# Substitutions in a minibinder against a bacterial PIN domain

The surface covered by the binder, on a bacterial PIN domain-containing protein, combined hydrophobic side chains with polar and positively charged ones.

Target sequence: MKFYAVIDTNVIVSALLKWNSVPGVVLQAVFNGFVVPVYNDEILNEYRNVLNRPKFGFSSELISETISQIESLGVMENALETVAEAMPDPKDIVFYSIALSHGKTAETHLVTGNVKHFPANPIVVTPRQMLDILCM

Starting binder, 73 residues: MTRYQEFARYIRKEARAPEAELDILEIKRQLDALEADGQPLSEDAEDLILAALVAYYYGDDDEFEELLDEAER

Co-folded model of the target and the binder:
């Protein structure tokens, strides 16, 4: 069975802040081919904008390698599913919409450190829950 | 006061300082120093602290406080 996931930016930030952590193992699972990342251009731009914030201290090489690996290993989903639920943070709508859209063709999760910002839907999982799904 | 409580108290103090931003790099350095000193926080507590730092970055004050409270347990 192949798992697809839209990865919330906060998971990538957490993974890069401490590689040997639950979010870090999720990103390692992506890099090792256990999870296929799903994205669109807006999501990739969000990754670039956030990861480059000086307060995180990430090198440009680390950022470019991380995003390049996600692009190389993942799939582009351009269709945005209509989201009926009200969502507190409009930037989260894109992540959720892409996960719903890809979910029409394959089992797709949205992995986030902040499940409370999304509708109550079993596709929205914490990094720990994602590892449990992968039996890791 | 436990090591988790000391760390959470420090993080809250820094987050509430007037016109200051929480220094995520400094907190990460302190977590690394605890590990180097043979006194790492539990894996779950470190994950919760890192999640709280990210919530702080996104301006989610309620989530920030909730995650720090959970890390202290």
């Amino acid at each position: 069975m192949k798992f697809y996931a839209v990865i919330d930016t906060n998971v990538i930030v957490s993974a890069l802040l401490k590689w040997n952590s639950v979010p870090g193992v999720v990103l390692q699972a992506v890099f090792n081919g256990f999870v296929v990342p799903v994205y669109n251009d807006e999501i990739l731009n969000e990754y670039r904008n956030v990861l480059n914030r000086p307060k995180f201290g990430f090198s440009s090489e680390l950022i470019s390698e991380t995003i390049s690996q996600i692009e190389s290993l993942g799939v582009m989903e351009n269709a945005l599913e209509t989201v009926a639920e009200a969502m507190p943070d409009p930037k989260d709508i894109v992540f959720y919409s892409i996960a719903l859209s890809h979910g029409k063709t394959a089992e797709t999760h949205l992995v986030t450190g902040n499940v409370k910002h999304f509708p109550a839907n079993p596709i929205v999982v914490t990094p720990r829950q994602m590892l449990d799904i992968l039996c890791m | 006061m436990t090591r988790y409580q000391e760390f959470a108290r420090y993080i809250r103090k820094e987050a509430r300082a007037p016109e200051a931003e929480l220094d995520i790099l400094e907190i990460k350095r302190q977590l690394d120093a605890l590990e180097a000193d043979g006194q790492p926080l539990s894996e779950d507590a470190e994950d919760l602290i890192l999640a709280a730092l990210v919530a702080y970055y996104y301006g989610d004050d309620d989530e920030f406080e909730e995650l720090l409270d959970e890390a202290e347990r």

Initially, the binder's second and third helices lay against target Leu17, Val50 and Phe56, near the basic Lys18, Arg53 and Lys55 and the polar Asn10. Its fourth helix reached target Asn114 and Lys116.

All structures and outcomes were computed by a predictive model, with nothing measured in a laboratory. Each mutant was built on and compared with the template, meaning the best design up to that point.

## Y58W

Y58W was predicted to destabilize the complex. Binder Tyr58, in helix 3, had rested against target Asn10, whereas the mutant could not be placed reliably on the target. Tryptophan's larger ring system may have fitted poorly beside this polar residue. The starting design remained the template.

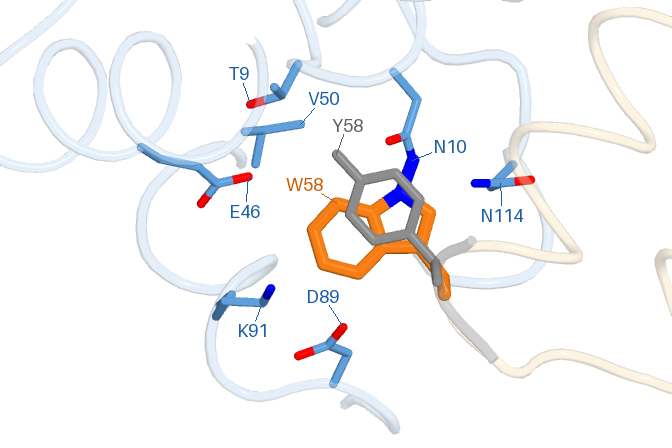
Y58W near target Asn10, Val50 and Asn114, with the old side chain in gray, the new one in orange and target residues in blue. The close-ups each come from a single predicted structure, whose polar contacts are dashed; a bond that most other predictions lack is treated as absent in the text.

## E21D+K28S+Y57E

With E21D+K28S+Y57E, predicted affinity stayed about level, and the template was kept. The binder, however, settled in a different orientation. In a binder loop, position 21 exchanged its salt bridge to target Lys55 for a hydrogen bond to His117. Position 28, in helix 2, moved from target Leu17 to Phe56. In helix 3, Tyr57 had lain against target Val50, Arg53, Lys55 and Phe56, but Glu57 hydrogen-bonded to Ser14. Similar outcomes could thus conceal different interfaces.

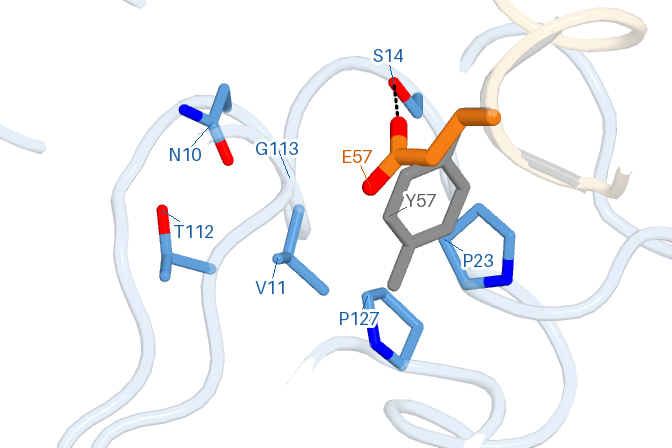
Y57E near target Asn10, Ser14 and Pro23, with the old binder laid onto the new pose.

## Y10H+E21D+K28S

Predicted affinity fell with Y10H+E21D+K28S, which was set aside. Binder Tyr10, in helix 1, had no persistent target contact, but Glu21 had paired with target Lys55, and Lys28 had hydrogen-bonded to the backbone of Leu17. Shortening both contacting side chains could have weakened these links, or histidine could have disturbed the binder's fold. No dependable arrangement emerged to distinguish these possibilities.

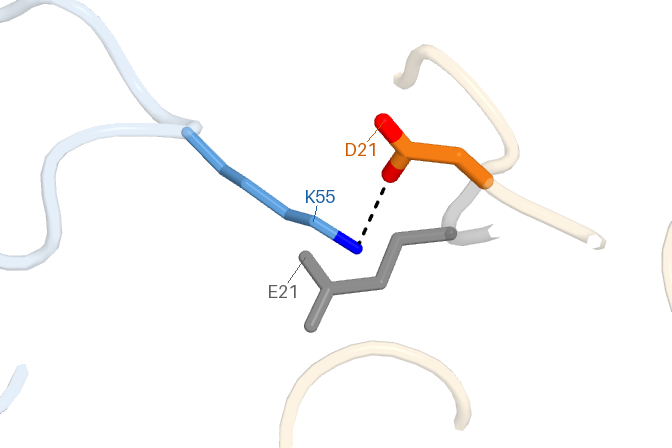
E21D beside target Lys55.

## E21D+V54I+Y57E

E21D+V54I+Y57E left predicted affinity essentially unchanged and was not adopted. Binder Asp21 preserved the salt bridge to target Lys55. In helix 3, Val54 had touched Asn10, and the larger Ile54 also reached Val13, Ser14 and Phe56. Glu57 retained the tyrosine's contacts with Arg53, Lys55 and Phe56, adding a backbone hydrogen bond with Arg53 and a salt bridge to Lys55. Binder Asp60 lost its hydrogen bonds to target Asn114 and His117, perhaps offsetting these gains.

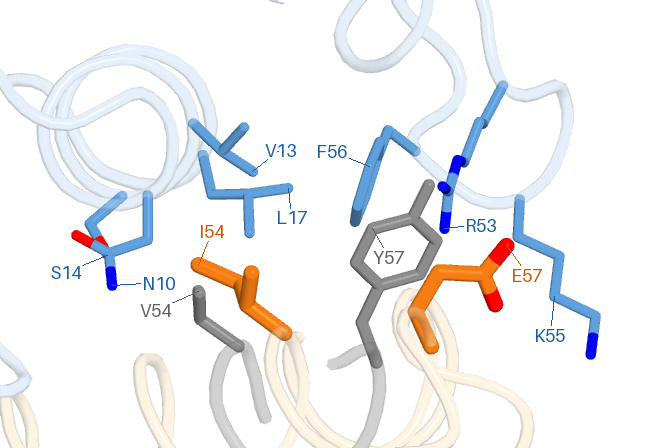
Y57E and V54I among target Asn10, Val13, Arg53, Lys55 and Phe56.

## E21D+A51Q

The pair E21D+A51Q was expected to hurt binding, so the template stood. Binder Glu21 had formed a salt bridge to target Lys55, while Ala51, in helix 3, had no lasting contact. The mutant's position was too uncertain to show whether the shorter acid or the bulkier glutamine was responsible.

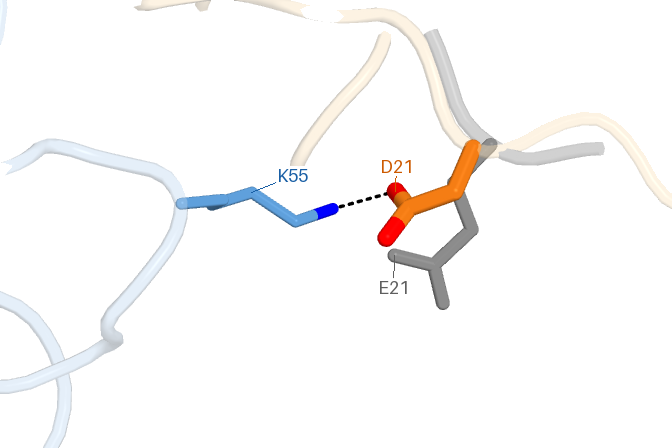
E21D with target Lys55.

## K28R+Y57F+E66Y

K28R+Y57F+E66Y decreased predicted affinity and was dropped. Arginine enlarged the binder's charged group beside target Leu17, phenylalanine removed a hydroxyl from the ring near Arg53 and Lys55, and tyrosine replaced the helix 4 acid that had paired with Lys116. Losing that charge pair was one plausible cost, although the mutant gave no trustworthy complex to inspect.

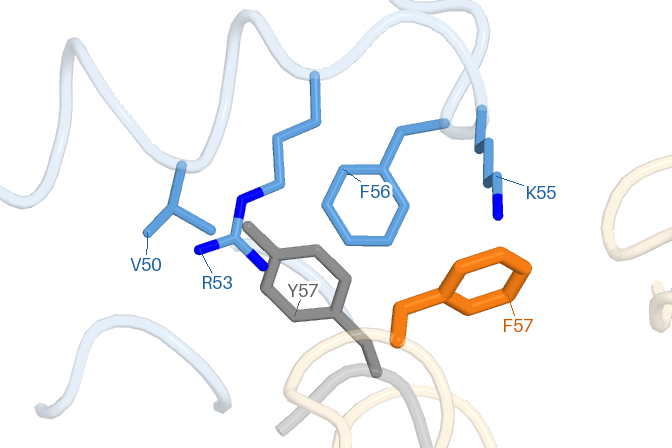
Y57F against target Val50, Arg53, Lys55 and Phe56.

## E21L+L25H+E35I

E21L+L25H+E35I was predicted to destabilize the complex and went no further. Leucine at binder position 21 could not reproduce the salt bridge to target Lys55. In helix 2, the more polar histidine replaced Leu25, which had leaned on target Lys55, Phe56 and Gly57, while Glu35 had made no regular contact. With the mutant's placement unresolved, the lost charge pair was only a possible explanation.

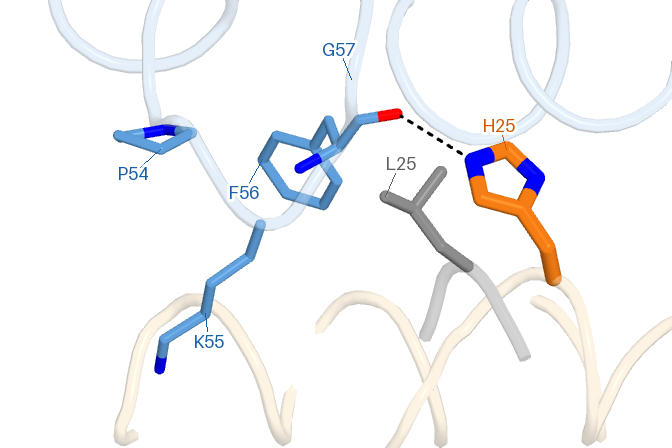
L25H near target Lys55, Phe56 and Gly57.

## E43D+D47M+Y57E

Predicted affinity rose sharply with E43D+D47M+Y57E, and this mutant became the template. All three substitutions lay in helix 3. Binder Glu43 had lacked a consistent partner, but Asp43 formed a salt bridge to target Arg128. Asp47 had only grazed target Ser21, whereas Met47 lay against Val22, Pro23, Pro127 and Arg128, a largely nonpolar patch suited to its flexible, hydrophobic side chain.

Glu57 gave up the tyrosine's contact with target Val50, which binder Tyr58 took over, and gained a salt bridge and a backbone hydrogen bond with Arg53. Earlier mutants containing Y57E had made little difference, so the gain may have depended on securing both ends of the helix together.

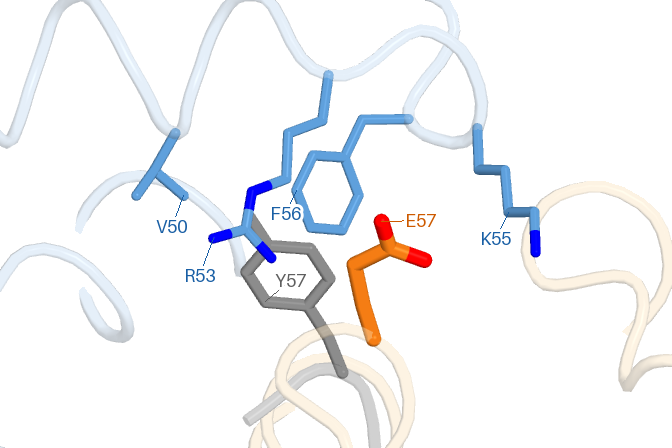
Y57E beside target Val50, Arg53, Lys55 and Phe56.

## L25P+A51Q+V54I

L25P+A51Q+V54I was expected to help binding and was carried forward. Binder Pro25, like the leucine in this template, merely brushed target Lys55, Phe56 and Gly57. Gln51 kept the alanine's contact with target Gly113 and added a hydrogen bond to its backbone. Ile54 extended the valine's packing from Asn10 and Val13 to Ser14 and Phe56, and binder Tyr58 gained a hydrogen bond to Asn10.

A closer fit along helix 3 probably contributed. Yet A51Q and V54I had each appeared in a mutant that brought no improvement, so their value may have depended on context.

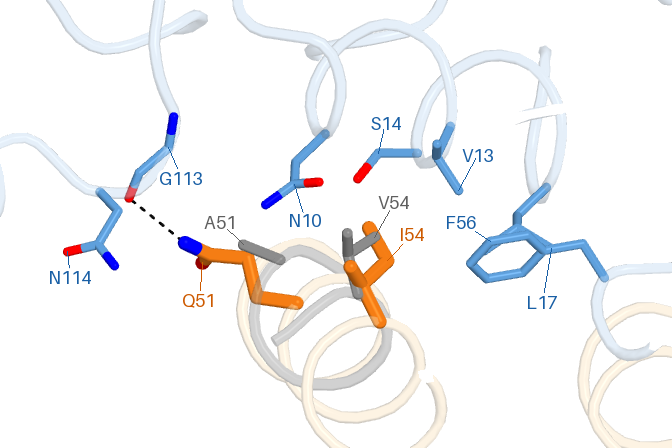
V54I and A51Q near target Asn10, Val13, Ser14, Phe56 and Gly113.

## E57Y

The reversion E57Y was predicted to destabilize the complex severely, so glutamate stayed. Binder Glu57 had packed along target Arg53, Lys55 and Phe56 while forming a salt bridge to Arg53. With tyrosine, no convincing complex was found. This single substitution isolated the importance of Glu57 in this template, most likely because a neutral ring could not complement the nearby positive charges.

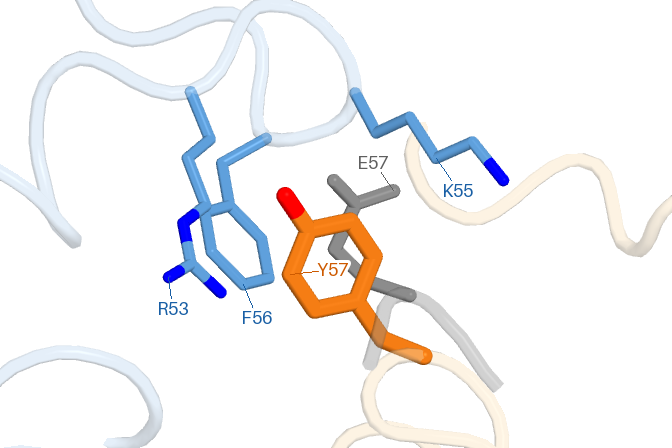
E57Y next to target Arg53, Lys55 and Phe56.

## K28S+E57Y+D69E

With K28S+E57Y+D69E, predicted affinity fell steeply, and the template was retained. Binder Ser28 hydrogen-bonded to the backbone of target Leu17, a residue the lysine had rested against, and position 69 in helix 4 stayed out of steady contact. Tyr57 still lay along Arg53, Lys55 and Phe56 and hydrogen-bonded to Arg53, but the salt bridge was gone. Binder Ile54 and Tyr58 also lost packing. As with the single reversion, tyrosine appeared unable to stand in for the acid.

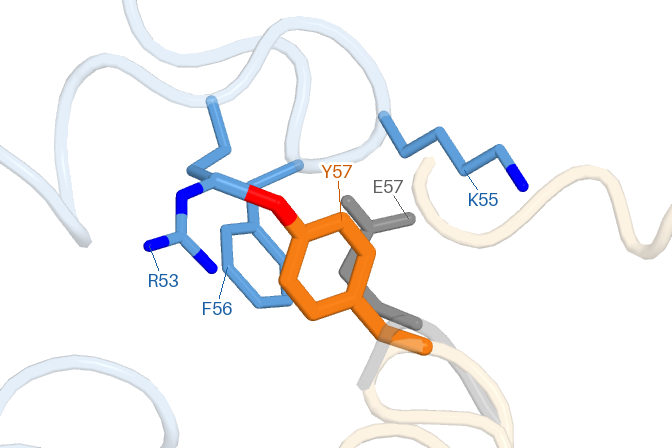
E57Y with target Arg53, Lys55 and Phe56.

## K28E+I54N+E63A

K28E+I54N+E63A was expected to hurt binding greatly and was discarded. It reversed the binder's charge beside target Leu17, removed a marginal helix 4 contact with Asn114, and put asparagine where Ile54 had packed against Asn10, Val13, Ser14 and Phe56. The modelled arrangement was unreliable, but a polar amide seemed a poor match for the hydrophobic Val13 and Phe56.

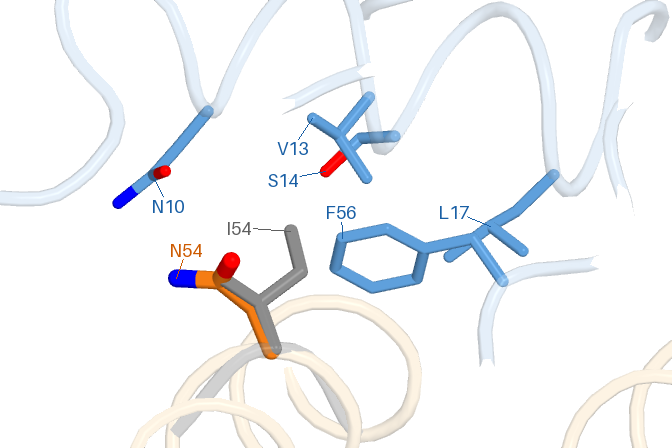
I54N near target Asn10, Val13 and Phe56, with the mutant laid onto the template's pose.

## D43I+E46Y+E57H

Predicted affinity decreased markedly with D43I+E46Y+E57H, leaving the template in place. Binder Asp43, Glu46 and Glu57 had formed salt bridges along helix 3 to target Arg128, Lys18 and Arg53, respectively. None of the replacements carried a negative charge, and the mutant found no well-defined position. The result suggested that these acids mattered collectively, without revealing their individual shares.

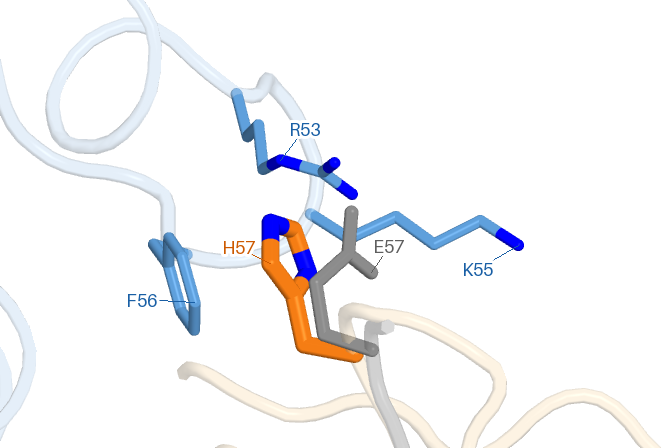
E57H near target Arg53, Lys55 and Phe56, with the mutant laid onto the template's pose.

## I24A+D32E+L50A

I24A+D32E+L50A was predicted to destabilize the complex strongly and was not kept. In binder helix 2, Ile24 had touched target Phe56 and Asp32 had skimmed Lys18. In helix 3, Leu50 had covered Ser14, Leu17 and Lys18. No credible complex was obtained. Trimming two hydrophobic side chains to alanine presumably cost more than lengthening a peripheral acid.

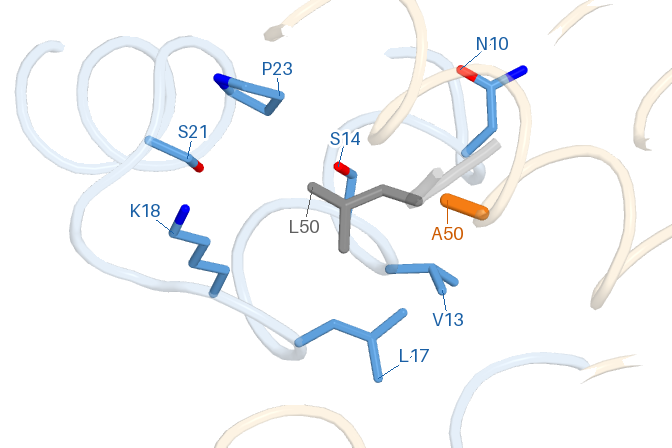
L50A near target Ser14, Leu17 and Lys18.

## K28S+D37N

Predicted affinity increased with K28S+D37N, which became the template. Binder Ser28 touched target Leu17 more lightly than the lysine had, and position 37, also in helix 2, had no steady contact as either residue. Nearby, binder Ile24 gained packing against Leu17, and Asp32 formed a salt bridge to Lys18. Removing a long, positive side chain may have eased the helix's approach to Lys18. Earlier mutants containing K28S had not improved, however, and neither substitution was tested alone.

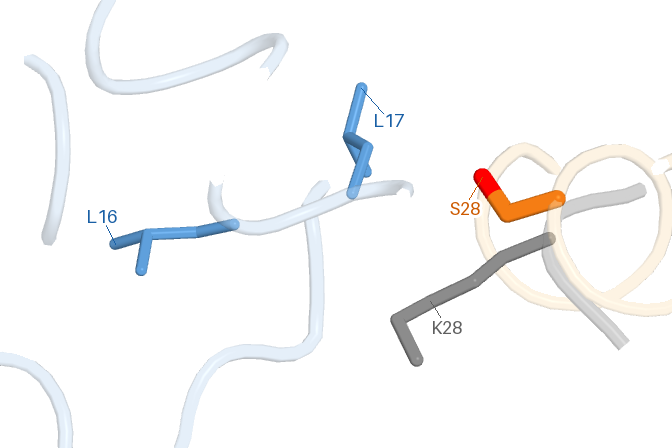
K28S beside target Leu16 and Leu17.

## I24Y+M47Y

With I24Y+M47Y, predicted affinity fell substantially, and the template was unchanged. Binder Tyr24 kept the isoleucine's contacts with target Leu17 and Phe56 and added Lys55. Tyr47 lost the methionine's contact with Pro23 but kept Pro127, reached Val22 and Arg128, and hydrogen-bonded to Thr126. Meanwhile, the salt bridges from binder Glu21 to target Lys55 and from Asp32 to Lys18 disappeared. The bulky rings may have won their new contacts by displacing a better fit.

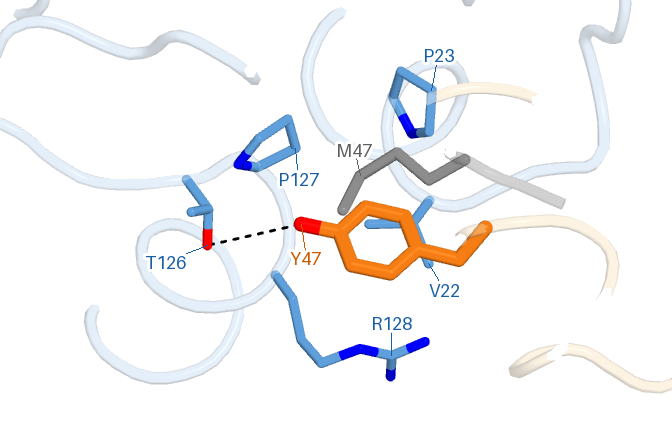
M47Y among target Val22, Pro23, Thr126, Pro127 and Arg128.

## A20G

A20G was expected to help binding and was adopted. Neither alanine nor glycine at this binder loop position made a sustained target contact, so contacts did not explain the gain. Glycine's greater backbone freedom may have relaxed the loop leading into helix 2.

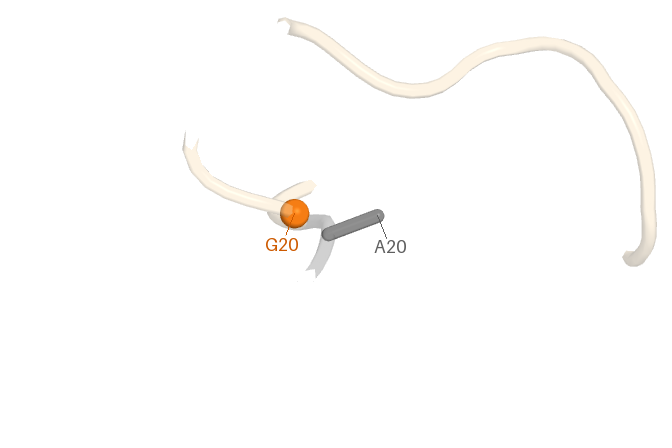
A20G, with no target residue close enough to be drawn.

## What the predictions favored at this surface

The best design carried A20G+L25P+K28S+D37N+E43D+D47M+A51Q+V54I+Y57E. Its interface was modelled with confidence, and its predicted affinity was far above that of the starting binder.

Final sequence: MTRYQEFARYIRKEARAPEGELDIPEISRQLDALEANGQPLSDDAEMLILQALIAYEYGDDDEFEELLDEAER

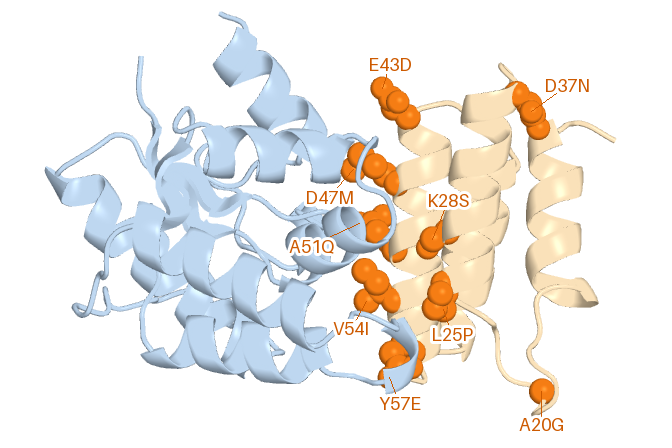
The whole final complex, with the target in pale blue, the binder in pale orange and side chains that differ from the start as orange spheres.

The predictions favored acidic side chains facing the target's positive charges. The clearest case was binder Glu57 against target Arg53. Binder Asp43 met Arg128, Glu21 met Lys55, and Asp32, Glu35 and Glu46 gathered around Lys18.

Between these charge pairs, they favored medium-sized hydrophobic residues: binder Ile24 on target Leu17 and Phe56, Met47 on Val22, Pro23 and Pro127, Leu50 on Leu17, and Ile54 on Val13 and Phe56. Binder Tyr58 hydrogen-bonded to target Asn10, and Gln51 lay against Gly113. A small serine at binder position 28 and a glycine at 20 completed the preferred pattern.

The predictions argued against tryptophan at binder position 58 and, once helix 3 was remodelled, tyrosine at 57. On the less direct evidence of combined substitutions, they also disfavored neutralizing the helix 3 acids, placing bulky rings at 24 and 47, shrinking 24 and 50 to alanine, and making 54 polar.